Target, a YdcF family protein from Bacteroidota: MKNIIIILGSPNSSKGRLSKIAIGRAKKCLEIFNPAKDMILCTGGFGLHFNISKQPHADHLKRYLINNGILENCILPFANSSNTVEDATKAKEILLIYEAKEATIITTIYHLKRVQLIFDEILAGIEKKYFGVPNNMSEKSILKFEKHEINAIEGILRDGLYY

Starting design, an 84-residue minibinder: KKIKKIIKDIILLILLIIIDIIVDIIVDVVVVLILQKSQQQQKQQQPTTPKTKQQTKQEIEEVIEVAEEVQAELEQEVREKLID

Predicted starting complex, target first:
Amino acid sequence: MKNIIIILGSPNSSKGRLSKIAIGRAKKCLEIFNPAKDMILCTGGFGLHFNISKQPHADHLKRYLINNGILENCILPFANSSNTVEDATKAKEILLIYEAKEATIITTIYHLKRVQLIFDEILAGIEKKYFGVPNNMSEKSILKFEKHEINAIEGILRDGLYY
Amino acid sequence: KKIKKIIKDIILLILLIIIDIIVDIIVDVVVVLILQKSQQQQKQQQPTTPKTKQQTKQEIEEVIEVAEEVQAELEQEVREKLID
């Protein structure tokens, strides 16, 4: 396998129902996935503000992909992360095990800048492509997410990453 | 401050649990009503064609689907209000 598609997780309901954000990212993966070249890494575990269901978020993503035609053997063991930095560090561990040299990271436009900052540093030495899918959310939600991203990016630029 | 974050986290958890319980109760009540209506139609031998088992199953599945959509929307609103 030459390329690993990394789908970054997003909050799901307490029953494991994927958000519109998560579905948008998963649909991008379905669009670009090539079984001859790609394996899929789903990220996301548990967290009060993220996923309190019985299964890790990555498992809900995996189920969605399988229900939409992805073979189970194309999906790697989960990165059971609780934040974006852990998404990258746990993905790095898996990429090393599978000896991947290329990664494609799928997120949403509002999050793309911070994802690039984190993954460019933690996955240095791996060829990376980034997709930021459209924000499929209300204008009010977009403003809240963007404010959080600005503050978090400022923190990274000021203090660096800790991992 | 850490105390404020702890209080908000506890409130969030409690609200998510309450929403889950209320939604489950509502679904259970609606499913029981659907099943009672189907059973009553069979006993009364009504002149109209009664619902099939498949139609009753589809109604229950639709209730569950709608309830999960509503629950996911409510949970998202609660998270957005309690996150800084």

The site consisted mostly of two target loops, N12 to R17 and L48 to I52. Binder helix 1 laid leucines against target L48, H49 and I52 and paired aspartates with target K15. Helix 2 followed the other loop, placed glutamates around target R17, and reached a target helix at S141 and K144. All structures and binding changes here were computed by a model judging predicted interfaces, and none was measured. Each mutant was made from the template, the best binder up to that point.

## Mutant 1: E65Q

Think of E65Q as a large downgrade to predicted binding. Binder E65, on helix 2, had formed a salt bridge with target R17, and the mutant could not be placed reliably on the target. Glutamine has nearly the same shape as glutamate, so the missing charge was the likely cause.

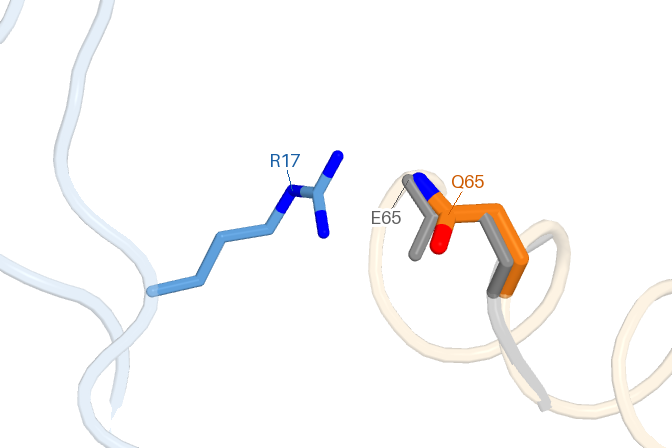
E65Q laid onto the template's pose, with the old side chain gray, the new one orange and target R17 blue. These views use one predicted model apiece and draw its polar contacts as dashes; the text follows the consensus of the predictions, so the two can differ.

## Mutant 2: E69L

E69L made predicted binding weaker. Binder E69, a turn further along helix 2, had rested against target R17 and formed a salt bridge with it. With leucine the binding geometry became uncertain. A branched, purely hydrophobic side chain may have been a poor neighbour for the charged arginine.

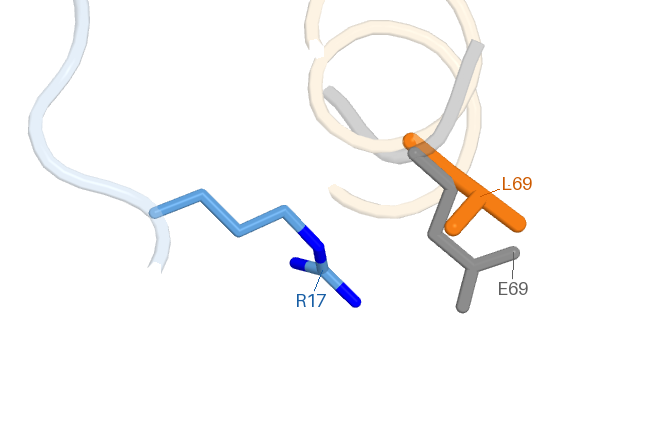
E69L laid onto the template's pose, beside target R17.

## Mutant 3: L13F and A72S

Given L13F and A72S together, the model expected greatly diminished binding. Binder L13 on helix 1 had contacted target L48, and A72 on helix 2 had contacted target R17. No dependable complex emerged, so the effect of a bulkier ring could not be separated from that of a new hydroxyl.

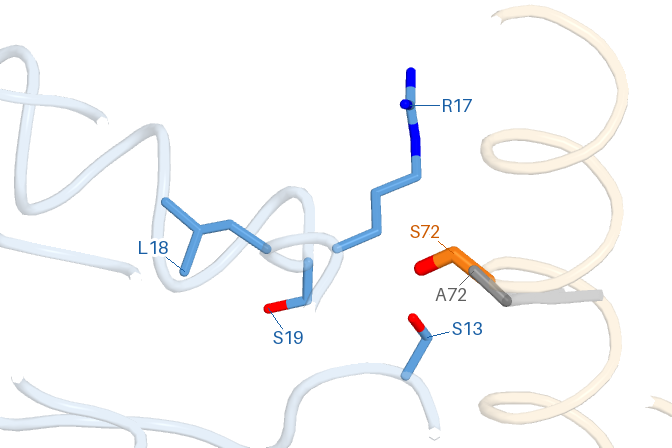
A72S among target S13, R17, L18 and S19.

## Mutant 4: L12E

L12E amounted to a severe downgrade in modelled binding. Binder L12, on helix 1, had nestled against target L48 and H49, and the mutant's placement was unresolved. Glutamate probably removed hydrophobic contact while putting a charge where it was costly to bury.

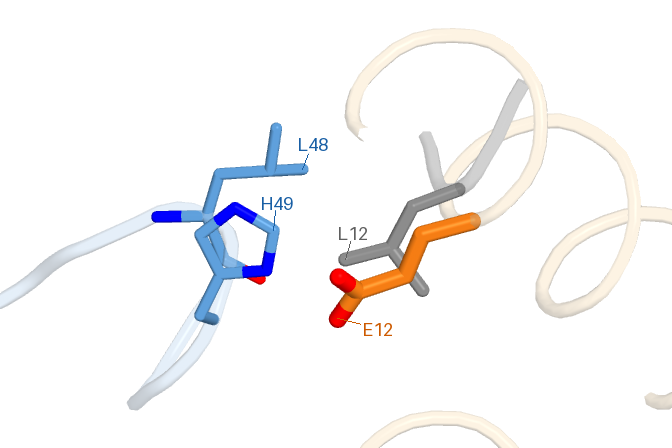
L12E beside target L48 and H49.

## Mutant 5: I83L

I83L made computed binding stronger. In the binder's C-terminal loop, I83 had made no lasting contact, whereas L83 lay against target K144 and F145. Leucine branches further from the backbone, which may have helped it reach the lysine's carbon chain and the aromatic ring. Binder E68 lost its packing against target K15. This mutant replaced the starting design as the template.

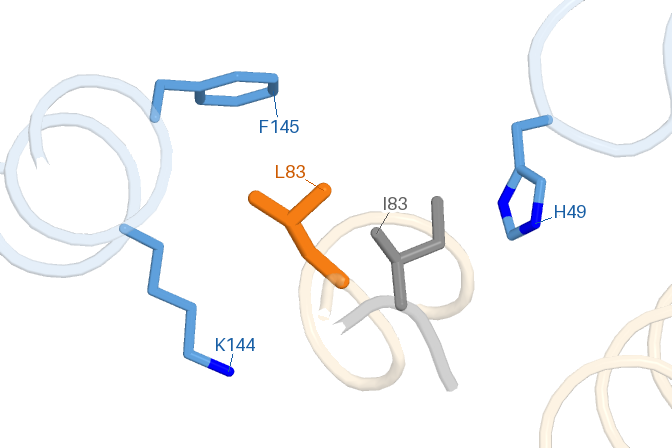
I83L with target H49, K144 and F145.

## Mutant 6: A72V

With A72V, the model expected improved binding. Alanine had touched target R17, while valine met target S13 and S19. Relative to the template, binder E68 gained packing against R17, and the salt bridges from E68 and E69 to that arginine, seen at the start, reappeared. The larger side chain plausibly filled a gap and steadied the loop. A72V was carried forward.

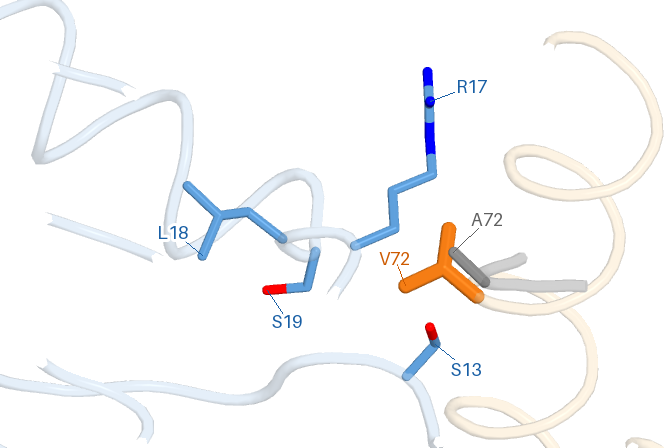
A72V among target S13, R17, L18 and S19.

## Mutant 7: D20W

D20W was a major downgrade to predicted binding. Binder D20, on helix 1, had held a salt bridge with target K15, and the model found no convincing arrangement for the mutant. Tryptophan both removed the charge and added considerable bulk, and either could have been responsible.

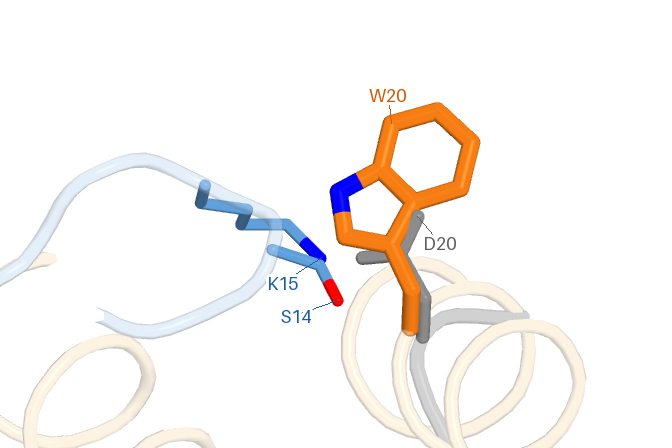
D20W laid onto the template's pose, near target S14 and K15.

## Mutant 8: E68W

E68W made modelled binding much weaker. On helix 2, binder E68 had supplied both packing and a salt bridge to target R17. The mutant's contacts could not be read with confidence. Tryptophan can stack on arginine, but here it apparently could not stand in for a flexible acid.

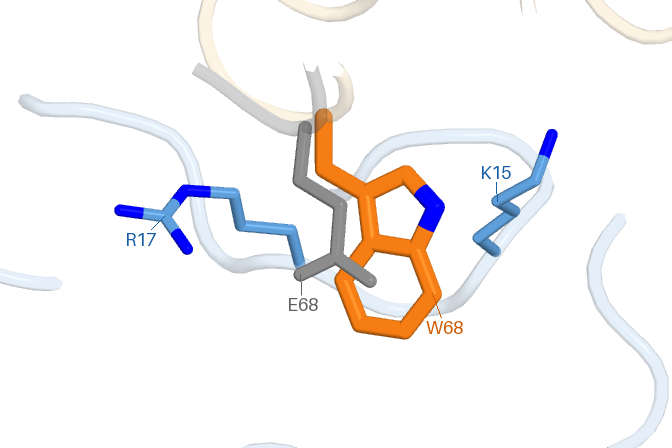
E68W laid onto the template's pose, near target K15 and R17.

## Mutant 9: Q45T and L82F

Given Q45T and L82F, binding was expected to improve. Binder loop position 45 had no stable target contact before or after. At the end of helix 2, L82 had none either, and F82 only grazed target H49.

Binder R79 regained a hydrogen bond to the backbone of target N12, and L83 regained contact with target F145, while Q76 lost contact with target P11. The ring may have helped seat the helix end, but neither mutation could be credited alone. Both entered the template.

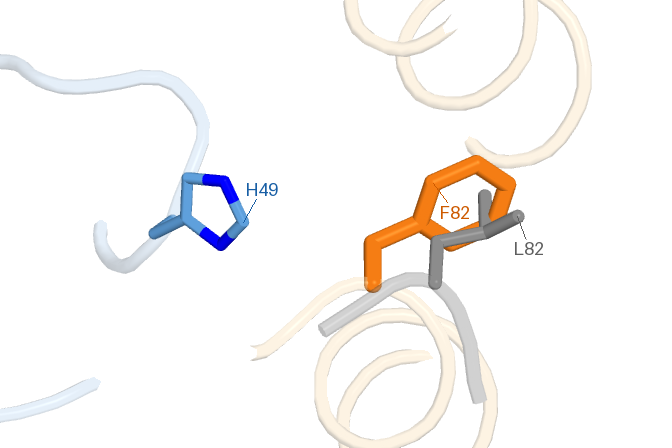
L82F beside target H49.

## Mutant 10: L13Y

Think of L13Y as a neutral mutation for predicted binding. Tyrosine kept the binder leucine's contact with target L48 and also reached target I52. There seemed to be room for an aromatic ring, but the wider contact brought no clear benefit, and the template kept L13.

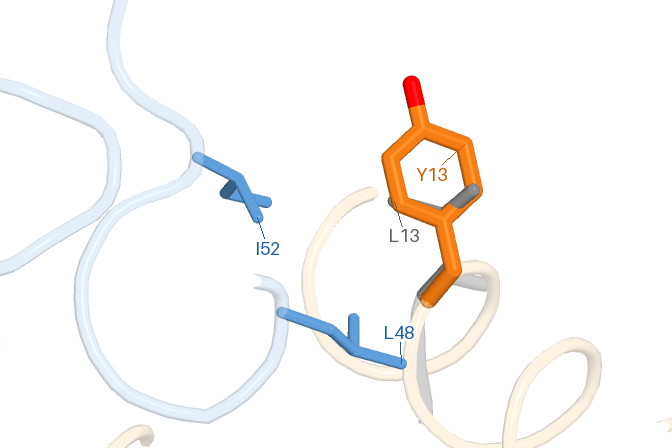
L13Y with target L48 and I52.

## Mutant 11: D24T

D24T made little difference to computed binding. The salt bridge from binder D24, on helix 1, to target K15 became a hydrogen bond from threonine. A neutral polar partner apparently sufficed, perhaps because binder D20 still offered the lysine a negative charge. The template kept D24.

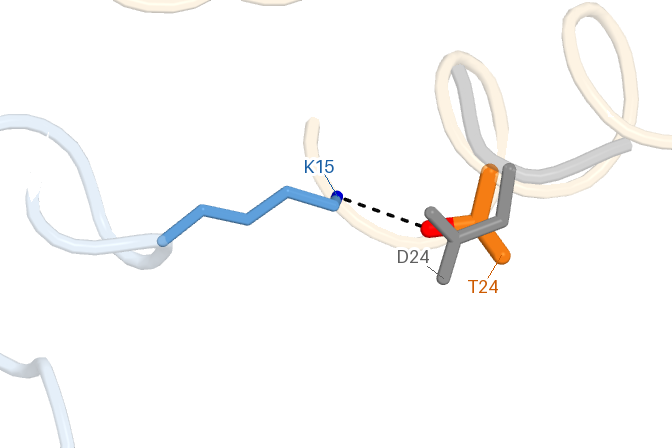
D24T beside target K15.

## Mutant 12: F82T

For F82T, the model expected sharply diminished binding. Binder F82 had only brushed target H49, and threonine made no persistent contact. So small a contact change did not explain so large a loss. One possibility was that the small, beta-branched threonine supported the end of helix 2 poorly.

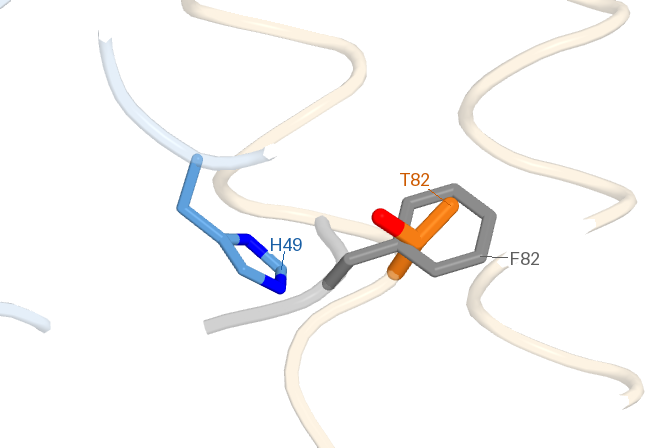
F82T beside target H49.

## Mutant 13: D9F

D9F came out as a steep downgrade in modelled binding. Binder D9, on helix 1, had sat against target L48, and the mutant yielded no trustworthy complex. Phenylalanine might seem a natural partner for leucine, but the ring may have been too large for this spot.

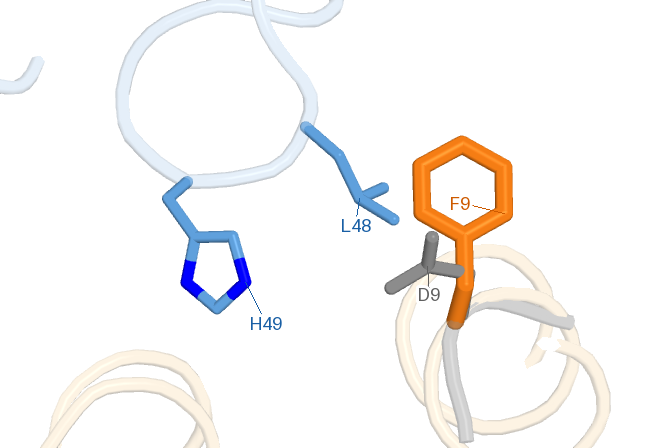
D9F laid onto the template's pose, near target L48 and H49.

## Mutant 14: E75R

E75R made predicted binding far weaker. Binder E75, on helix 2, had fitted against target S13 and S14, hydrogen bonding to both the backbone and side chain of S14. The mutant had no well-defined placement. Arginine is longer and donates hydrogen bonds where glutamate accepts them, so it probably could not reproduce that fit.

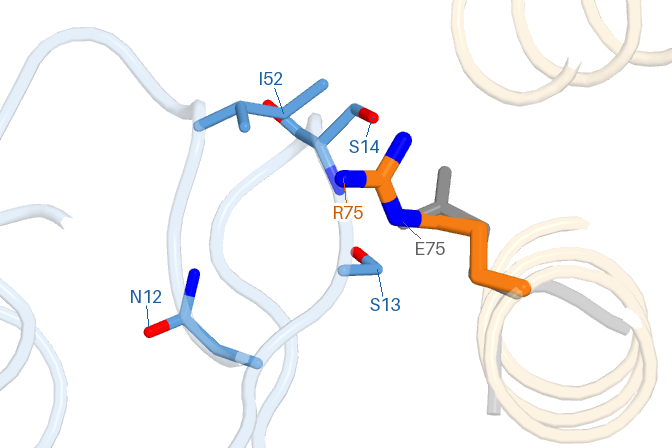
E75R laid onto the template's pose, with target N12, S13, S14 and I52.

## Mutant 15: E69K

Given E69K, the model expected essentially unaltered binding. The salt bridge to target R17 disappeared, yet the binder's lysine still lay against the arginine despite their like charges. Taken with E69L, this suggested that a long, polar side chain mattered more here than the sign of its charge. The template kept E69.

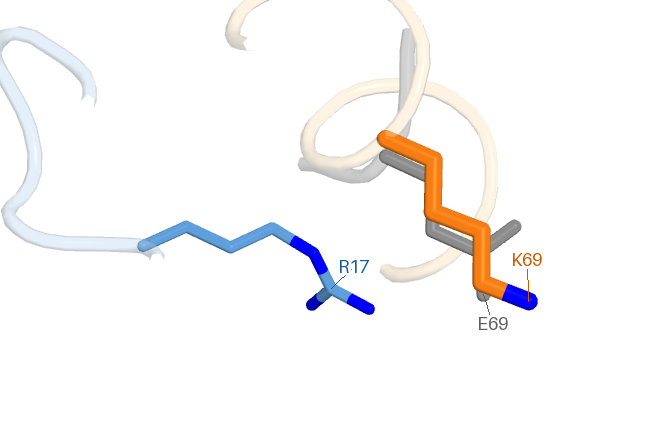
E69K beside target R17.

## Mutant 16: V72A

The reversion V72A was a downgrade to predicted binding. In this template, binder V72 touched target S13, R17 and S19, whereas alanine reached only R17. Binder E68 and E69 also lost their salt bridges to R17, and E68 its packing. This supported the idea that bulk at 72 helped organize neighbouring contacts.

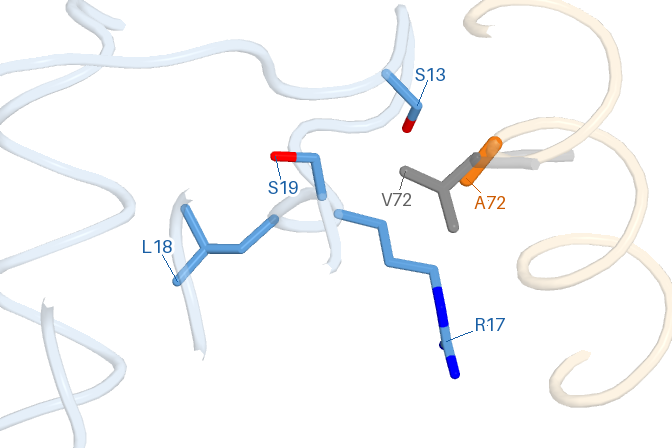
V72A among target S13, R17, L18 and S19.

## Mutant 17: V72E

V72E left modelled binding about the same. Glutamate preserved valine's contacts with target S13, R17 and S19 and added L18, but binder E68 lost its packing and salt bridge with R17. The gain and loss may have cancelled out. The template kept V72.

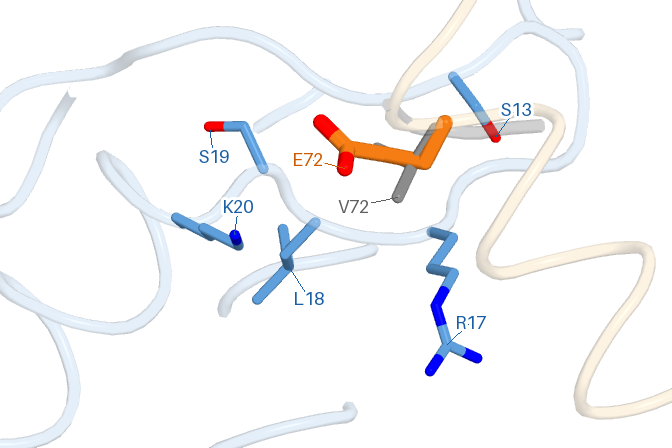
V72E among target S13, R17, L18, S19 and K20.

## Mutant 18: L83F

With L83F, binding was expected to be roughly unchanged. In the binder's tail, leucine and phenylalanine both lay against target K144, F145 and H148. That patch seemed to accept either hydrophobic shape, and the template kept L83.

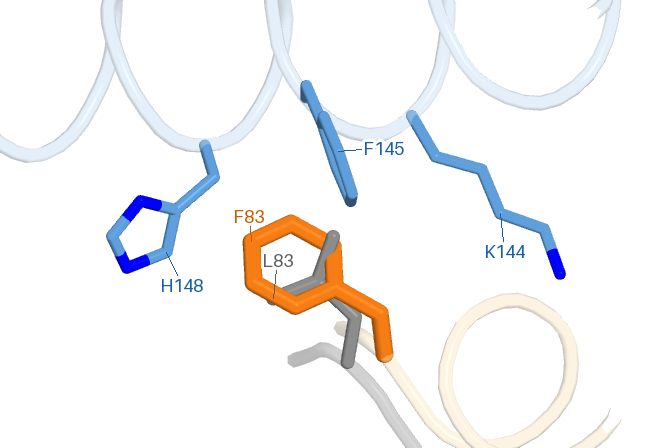
L83F with target K144, F145 and H148.

## Final design and what the target wanted

The best design carried Q45T, A72V, L82F and I83L. Its interface was modelled with confidence, and its predicted binding was far better than that of the starting design.

Final sequence: KKIKKIIKDIILLILLIIIDIIVDIIVDVVVVLILQKSQQQQKQTQPTTPKTKQQTKQEIEEVIEVAEEVQVELEQEVREKFLD

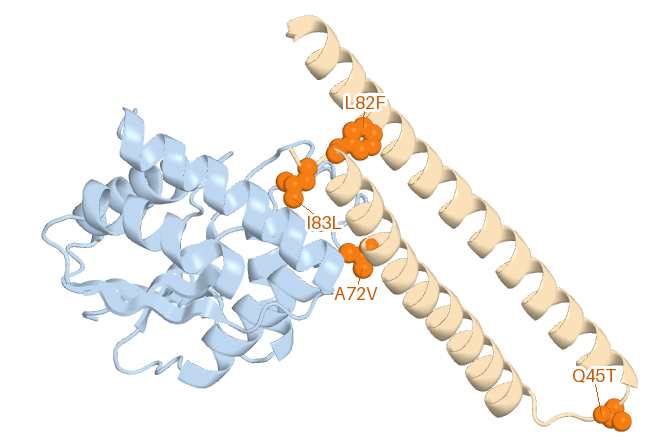
The final complex, with the target pale blue, the binder pale orange and side chains that differ from the start as orange spheres.

On binder helix 1, the predictions favored hydrophobic side chains facing target L48, H49 and I52: leucine at 12 and leucine or tyrosine at 13, alongside the untested L16. Aspartate was preferred to a large aromatic at 9 and at 20, where it paired with target K15. Position 24 could meet that lysine with either an acid or a hydroxyl.

On helix 2, they favored glutamates at 65 and 68 for target R17, and at 75 for hydrogen bonding to target S14. Position 69 accepted a long side chain of either charge. Position 72 did best with something larger than alanine, valine or glutamate, that reached target S13 and S19. Near the binder's C-terminus, phenylalanine was much preferred to threonine at 82, and leucine or phenylalanine at 83 covered target K144, F145 and H148.

The changes to avoid in the binder, by these predictions, were large aromatics at 9, 20 or 68, an acid at 12, loss of the charge at 65, leucine at 69, charge reversal at 75, and shrinking 72 to alanine or 82 to threonine.